# Fitting a nanobody to ribosomal protein L14e

On the surface of 50S ribosomal protein L14e, a short strand leads through a loop into a helix. The nanobody in this post covered that patch, a mix of exposed backbone, hydrophobic side chains and scattered charges. All structures and binding effects described here were computed rather than measured.

Target sequence: MMDVGRVCTKIAGRDAGKKCVITEIIDDKYVMVDGECRARRVNINHLEPLDLVLKVNKSMSKEDIISAMKEAGLKLKERKRNQKELKQNKK

Starting nanobody: QVQLVETGGGLVQPGGSLKLSCAASGSSISSYVTGWYRQAPGKQRELVATMFRSGNTYSEDSVKGRFTISRDNAKNTVYLQMNSLKPEDTAVYYCNAGPIVIYSEDYWGQGTQVTVSS

Predicted complex (target, then binder):
């Protein structure tokens, strides 16, 4: 079931493998997502839903959504944007 | 488990300010995602603001810039500072605490009435 707050893994496209959260249901085929992926409309067939629903909504920023995902214990993939982000992802 | 008690509601003129408090007992408030919700007569309960465990905050667009959620871990209390109040802000305000994951087992206070009226 696709519902607002559902954590999904993108299974197609540029962001394949990244985790995202459904922020808005558009219709029976399309939803809005945000998270590790770019914020955009996505066909539900390109999403694999996980058994995890978060307290997020469509008015939240990407940063807020990422914070919610990390708080839920999700390990998010590293983005190579600058050295600060690389240092913060040490393990 | 945690028990939540809201205080600070009241009658205020448009443009006024109120600060709501949500005192927690039984557990540390910092262990939860907390938030403020409100419910006007005949309306569904709606989210107003969220305090994540990290300390990051979120506010709905209708109150952004006017309402600020904050937390004092030493007093085990979450606050909602409400400025520039409008008649549309009239509602019962509820404090909520729970995990970031949606479960049926969130904790709720009993609510405090805020009335914005001339």
């Amino acid at each position: 079931m696709m519902d607002v707050g559902r954590v999904c893994t993108k299974i197609a496209g540029r962001d394949a493998g990244k985790k995202c959260v459904i922020t808005e249901i558009i219709d029976d085929k399309y939803v809005m997502v945000d998270g590790e992926c770019r914020a955009r409309r996505v066909n539900i067939n390109h999403l694999e839903p996980l058994d995890l629903v978060l307290k997020v909504n469509k008015s939240m920023s990407k940063e807020d959504i990422i914070s919610a995902m990390k708080e839920a214990g999700l390990k998010l993939k590293e983005r190579k944007r600058n050295q600060k982000e690389l240092k913060q992802n040490k393990k | 488990q945690v028990q939540l008690v809201e205080t600070g509601g009241g009658l205020v003129q448009p443009g006024g300010s109120l600060k709501l408090s949500c005192a927690a007992s039984g557990s540390s408030i910092s262990s939860y995602v907390t938030g403020w919700y409100r419910q006007a007569p005949g309306k569904q309960r709606e989210l107003v603001a969220t305090m994540f465990r990290s300390g990051n905050t979120y506010s709905e667009d209708s109150v952004k810039g006017r309402f600020t959620i904050s937390r004092d871990n030493a007093k085990n209390t979450v606050y909602l500072q409400m400025n520039s109040l409008k008649p549309e802000d009239t509602a019962v305000y509820y404090c909520n605490a729970g995990p970031i994951v949606i479960y049926s087992e969130d904790y709720w206070g009993q609510g405090t009435q805020v009335t914005v009226s001339s």

Residues are numbered sequentially along each chain, not by an antibody scheme. At the start, the nanobody's third binding loop, CDR3, lay along the target's strand and reached Lys55, while CDR2 faced the loop and helix between Asn57 and Glu71. Each trial mutated the current lead, meaning the best nanobody so far.

## 1. Tyrosine 58 to arginine

Tyr58, in CDR2, hydrogen-bonded to the target's Asn57 and rested against Asn57, Ser59 and Met60. The prediction for arginine came back worse, and the mutation was dropped. The variant could not be placed reliably on the target, but a flexible, charged chain may have been a poor substitute for the ring.

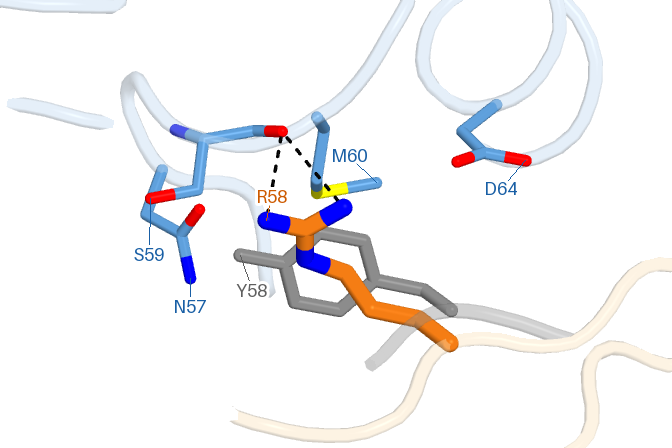
Tyrosine 58 to arginine, with the old side chain in gray, the new one in orange, and target Asn57, Ser59, Met60 and Asp64 in blue. Dashes in these pictures mark polar contacts in a single prediction; only those that persist from model to model count as bonds in the text.

## 2. Glycine 98 to aspartate, valine 101 to methionine

In CDR3, Gly98 grazed the target's Lys55 and Val101 leaned on its Leu52. This variant was predicted to be a far weaker binder than the current lead. No dependable structure emerged. Aspartate near lysine might look attractive, but replacing glycine can crowd or strain a loop, and the longer methionine could equally have been responsible.

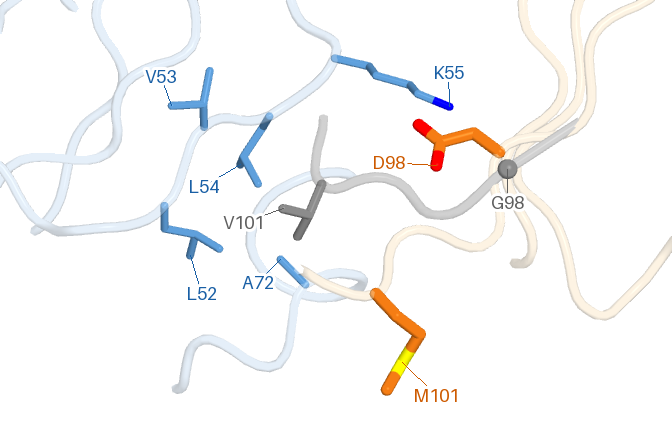
Glycine 98 to aspartate and valine 101 to methionine, overlaid near target Leu52 through Lys55.

## 3. Tyrosine 58 to asparagine, glycine 98 to serine

Tyr58 covered the target's loop around Asn57, while Gly98 sat at the edge of target Lys55. The computed change in binding was a large decrease. With the binding geometry unresolved, the lost ring and the lost glycine flexibility were both plausible causes.

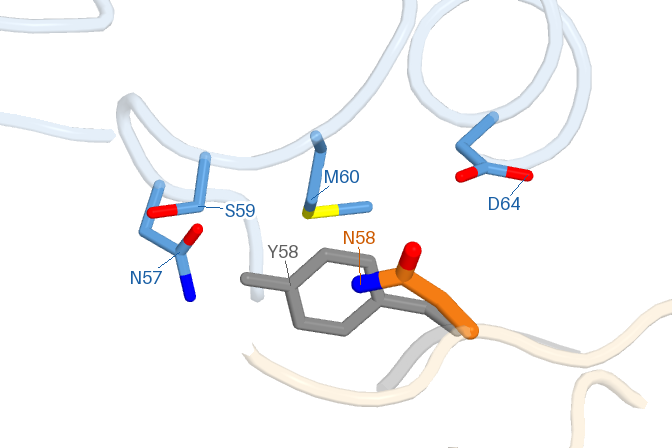
Tyrosine 58 to asparagine, overlaid near target Asn57, Ser59, Met60 and Asp64.

## 4. Isoleucine 100 to tyrosine, isoleucine 102 to glutamine

Both CDR3 isoleucines made backbone-to-backbone hydrogen bonds with the target, Ile100 to Lys55 and Ile102 to Val53. Ile100 also nestled against the target's Ala68, Glu71 and Ala72, and Ile102 lay along Val53 through Lys55. The predicted verdict was far worse. No trustworthy pose was found, though disturbing either residue could have upset the backbone pairing.

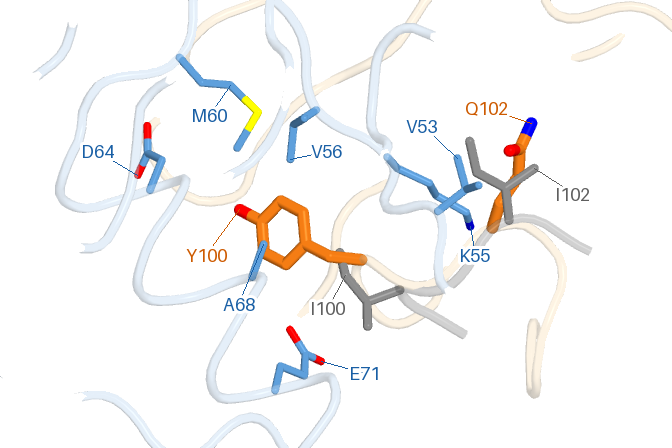
Isoleucine 100 to tyrosine and isoleucine 102 to glutamine, with target Val53, Lys55, Ala68 and Glu71.

## 5. Isoleucine 100 to leucine, aspartate 106 to asparagine

Ile100 touched the target's helix, and Asp106, also in CDR3, formed a salt bridge with target Lys55. Against the current lead, this pair was modelled as a much weaker binder. Its contacts were uncertain. Both swaps look mild, but one moves a branch point and the other removes a charge, and either might have mattered.

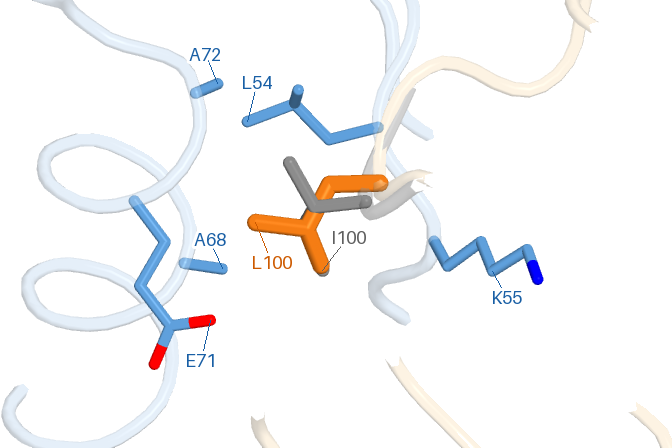
Isoleucine 100 to leucine, among target Leu54, Lys55, Ala68, Glu71 and Ala72.

## 6. Aspartate 106 to tyrosine

Here Asp106, the charge partner of target Lys55, was mutated alone. Predicted binding fell sharply. The complex could not be modelled with confidence, but tyrosine cannot form a salt bridge, so the missing charge was a likely cause, perhaps along with the added bulk.

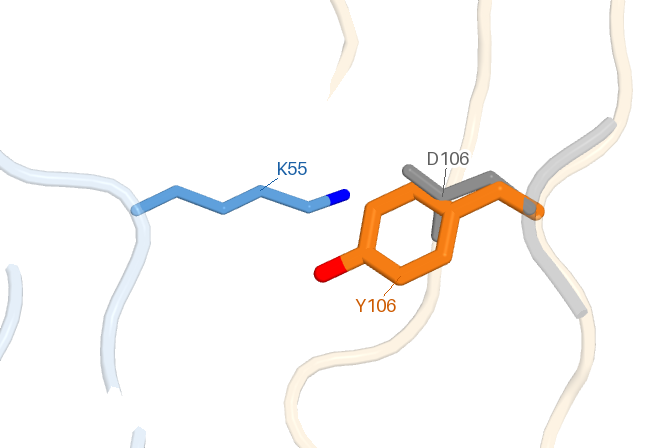
Aspartate 106 to tyrosine, overlaid beside target Lys55.

## 7. Arginine 53 to isoleucine, aspartate 106 to tryptophan

Arg53, in CDR2, lay against the target's Glu71 and hydrogen-bonded to it through its own backbone, while Asp106 paired with target Lys55. The computed call was far worse. No reliable pose resulted. Losing the salt bridge fit the previous trial, though the isoleucine's share remained unknown.

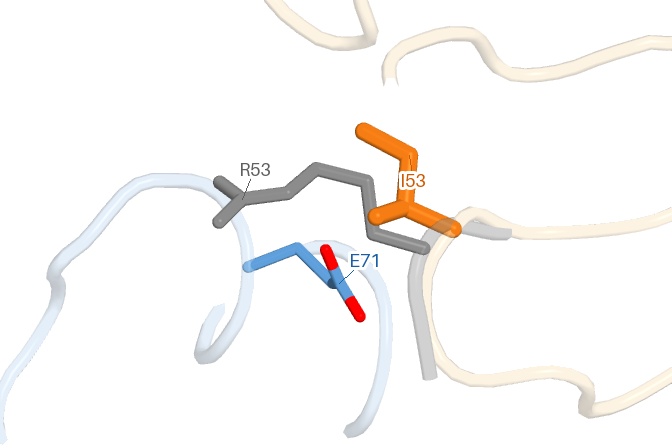
Arginine 53 to isoleucine, beside target Glu71.

## 8. Arginine 53 to lysine, asparagine 56 to tyrosine

Arg53 contacted the target's Glu71, while its CDR2 neighbour Asn56 only brushed target Ser67. The variant was predicted to be a stronger binder, and it became the current lead with both mutations.

Lys53 kept arginine's contacts. Tyr56 spread across the target's Glu63, Asp64 and Ser67, hydrogen-bonding to both the side chain and backbone of Asp64. Elsewhere, the binder's Phe52 reached Ser67 and its Tyr103 bonded to Asp3, while its Val101 eased off Leu52. The ring's wider coverage of the helix probably explained the gain, although the two mutations arrived together.

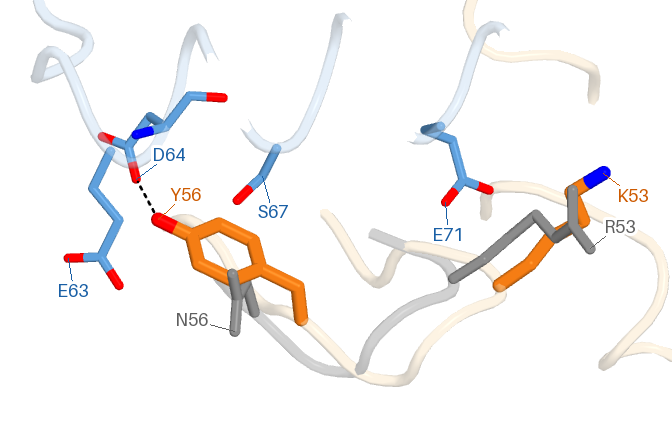
Arginine 53 to lysine and asparagine 56 to tyrosine, with target Glu63, Asp64, Ser67 and Glu71.

## 9. Tyrosine 56 to alanine

This mutation removed the ring lying on target Glu63, Asp64 and Ser67, leaving Lys53 in place. The result was a large drop in expected binding. Ala56 scarcely reached Asp64, and the binder's Phe52 shifted from target Ser67 and Ala68 to Met60. This single change supported the idea that Tyr56 held CDR2 against the helix.

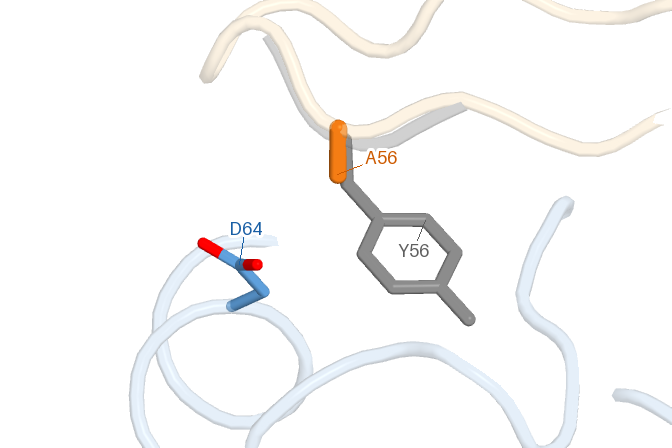
Tyrosine 56 to alanine, overlaid beside target Asp64.

## 10. Tyrosine 58 to isoleucine

In the current lead, Tyr58 hydrogen-bonded to target Asn57 and touched Met60 and Asp64. Isoleucine was predicted to do worse. It kept the packing but not the hydrogen bond, and the binder's Tyr103 lost its bond to Asp3. Hydrophobic contact alone apparently did not replace tyrosine's shape and polar tip.

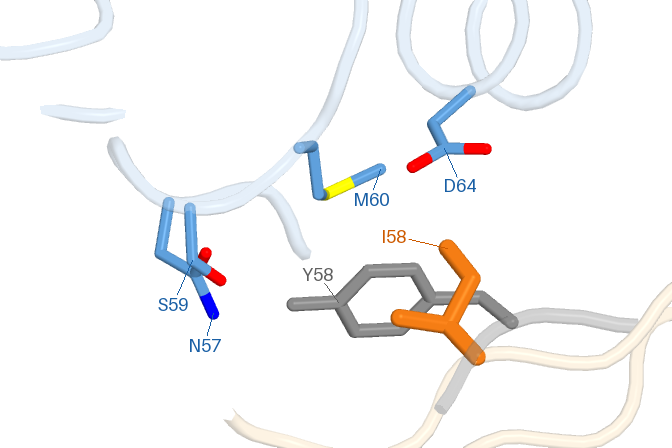
Tyrosine 58 to isoleucine, with target Asn57, Ser59, Met60 and Asp64.

## 11. Isoleucine 100 to tyrosine

Ile100 still paired with the backbone of target Lys55 and fitted against Ala68, Glu71 and Ala72. With tyrosine there, the nanobody was modelled as a far weaker binder. It had no convincing placement, plausibly because the space between strand and helix was too tight for the ring.

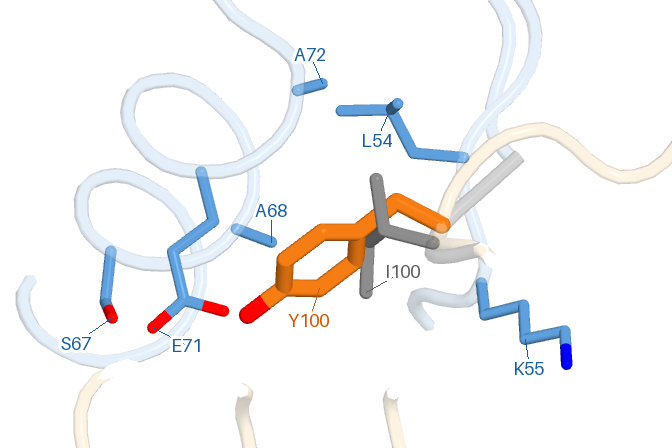
Isoleucine 100 to tyrosine, among target Leu54, Lys55, Ala68, Glu71 and Ala72.

## 12. Glycine 98 and valine 101 to tryptophan

Gly98 skimmed the target's Lys55, and Val101 made only faint contact with Leu52 through Lys55. Computed binding decreased steeply. The new contacts could not be established, but two large rings may have distorted CDR3. A light contact does not necessarily mean there is room to fill.

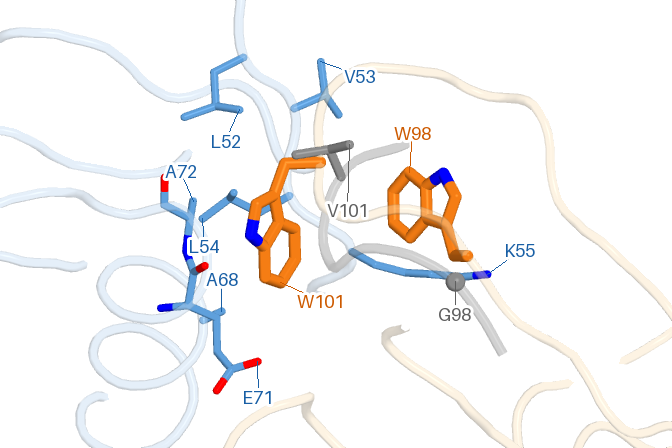
Glycine 98 and valine 101 to tryptophan, with target Leu52 through Lys55, Ala68, Glu71 and Ala72.

## 13. Tyrosine 58 to phenylalanine, aspartate 106 to glycine

Both old residues made polar links to the target, Tyr58 with Asn57 and Asp106 with Lys55. The prediction was far worse, and the pose was left undetermined. A hydroxyl and a charge disappeared together, so the damage could not be assigned, though it echoed earlier losses of Asp106.

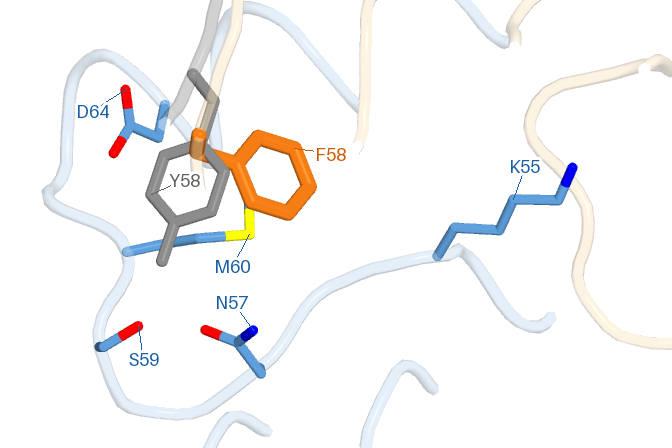
Tyrosine 58 to phenylalanine, with target Lys55, Asn57, Ser59, Met60 and Asp64.

## 14. Isoleucine 102 to arginine

Ile102 lay along the target's Val53, Leu54 and Lys55, pairing backbones with Val53. The arginine variant was predicted to be a far stronger binder and became the current lead.

Arg102 preserved those contacts and added hydrogen bonds to the backbone of target Val4, Leu54 and Val56. Its hydrocarbon stem probably stood in for isoleucine, while its guanidinium tip, which carries several hydrogen-bond donors, suited the exposed carbonyls.

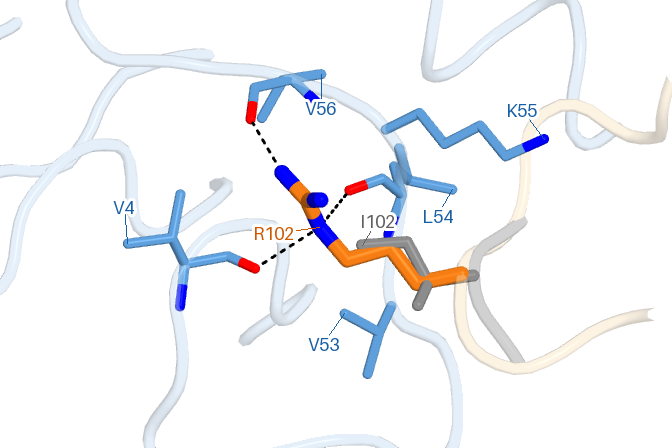
Isoleucine 102 to arginine, with target Val4 and Val53 through Val56.

## 15. Tyrosine 58 to histidine, valine 101 to isoleucine

Tyr58 now rested on target Met60 and Asp64 without its Asn57 bond, and Val101 hovered by the strand. Predicted binding went down. His58 added a hydrogen bond to Asp64 and Ile101 reached target Leu52, but the binder's Arg102 lost its Val4 bond and Leu54 packing. Those losses may have outweighed the gains.

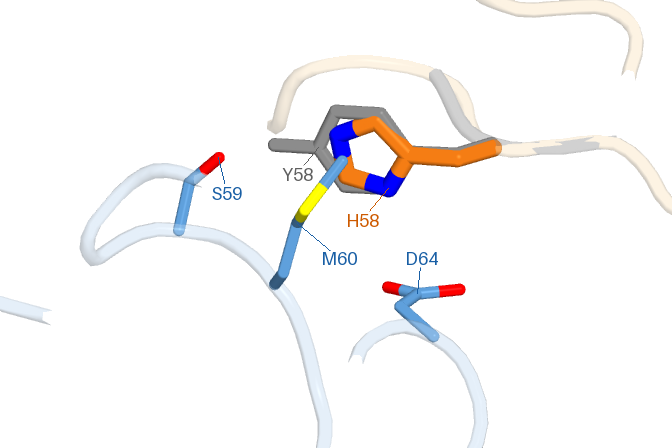
Tyrosine 58 to histidine, overlaid near target Ser59, Met60 and Asp64.

## 16. Lysine 53 to arginine, isoleucine 100 to tyrosine

Lys53 and Ile100 both touched the target's Glu71, with Ile100 also against Ala68 and Ala72. The computed verdict was far worse, with no credible arrangement of the complex. Tyr100 was the likelier cause, since it had been damaging alone and Arg53 had earlier made the same contacts as lysine.

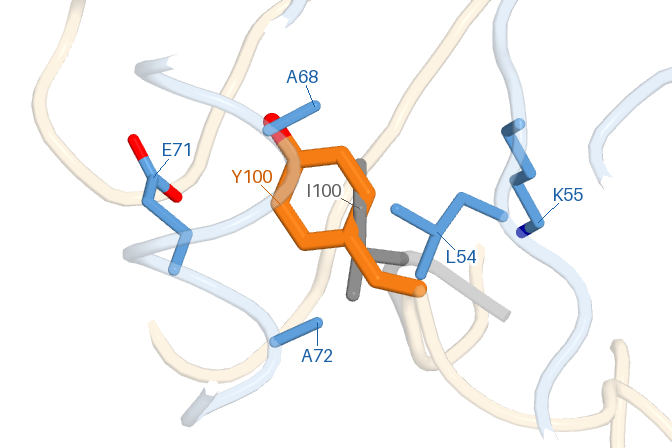
Isoleucine 100 to tyrosine, near target Leu54, Lys55, Ala68, Glu71 and Ala72.

## 17. Tyrosine 58 to histidine, aspartate 106 to glutamate

Tyr58 sat on target Met60 and Asp64, and Asp106 paired with target Lys55. This variant was expected to bind more weakly than the current lead. Yet Glu106 kept the salt bridge, and His58 kept the packing while adding a bond to Asp64. The contacts did not explain the decline.

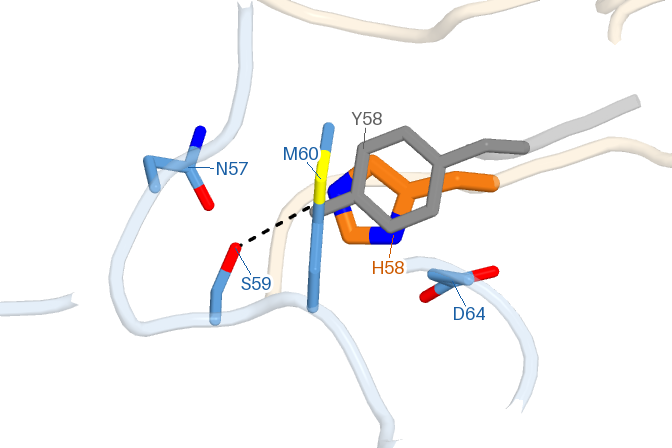
Tyrosine 58 to histidine, with target Asn57, Ser59, Met60 and Asp64.

## The best design and what the target wants

The best design came from trial 14 and carried arginine 53 to lysine, asparagine 56 to tyrosine and isoleucine 102 to arginine. It was predicted to bind far better than the start, with moderate confidence in its modelled interface.

Final nanobody: QVQLVETGGGLVQPGGSLKLSCAASGSSISSYVTGWYRQAPGKQRELVATMFKSGYTYSEDSVKGRFTISRDNAKNTVYLQMNSLKPEDTAVYYCNAGPIVRYSEDYWGQGTQVTVSS

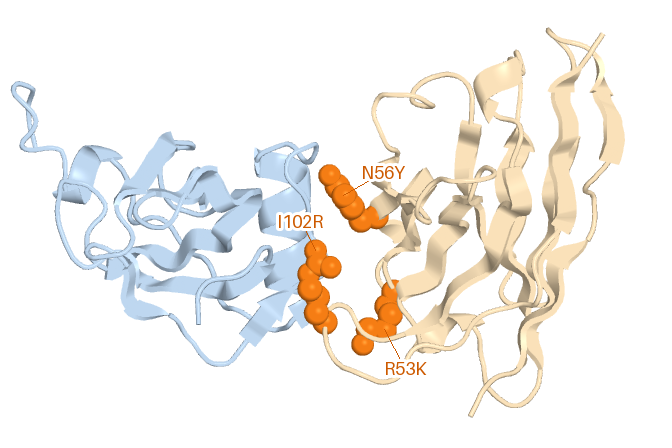
The final complex, with the target in pale blue, the nanobody in pale orange and side chains that differ from the start as orange spheres.

Along the target's strand, the predictions favored a CDR3 that paired backbones through positions 100 and 102. They preferred compact, hydrophobic isoleucine at 100, arginine at 102 to reach additional target backbone, and negatively charged aspartate at 106 opposite target Lys55.

On the helix and loop, they favored aromatic CDR2 side chains: tyrosine at 56 to cover and hydrogen-bond to target Asp64, and tyrosine at 58 over target Met60. The binder's Phe52, never mutated, also lay on the helix, and either lysine or arginine at 53 contacted target Glu71.

The predictions argued against a bulky ring at binder position 100, a small residue at 56, removing the charge at 106 or replacing Tyr58. Mutations at Gly98 and Val101 also fared poorly, but always in combinations, so the case for keeping those two small was less certain.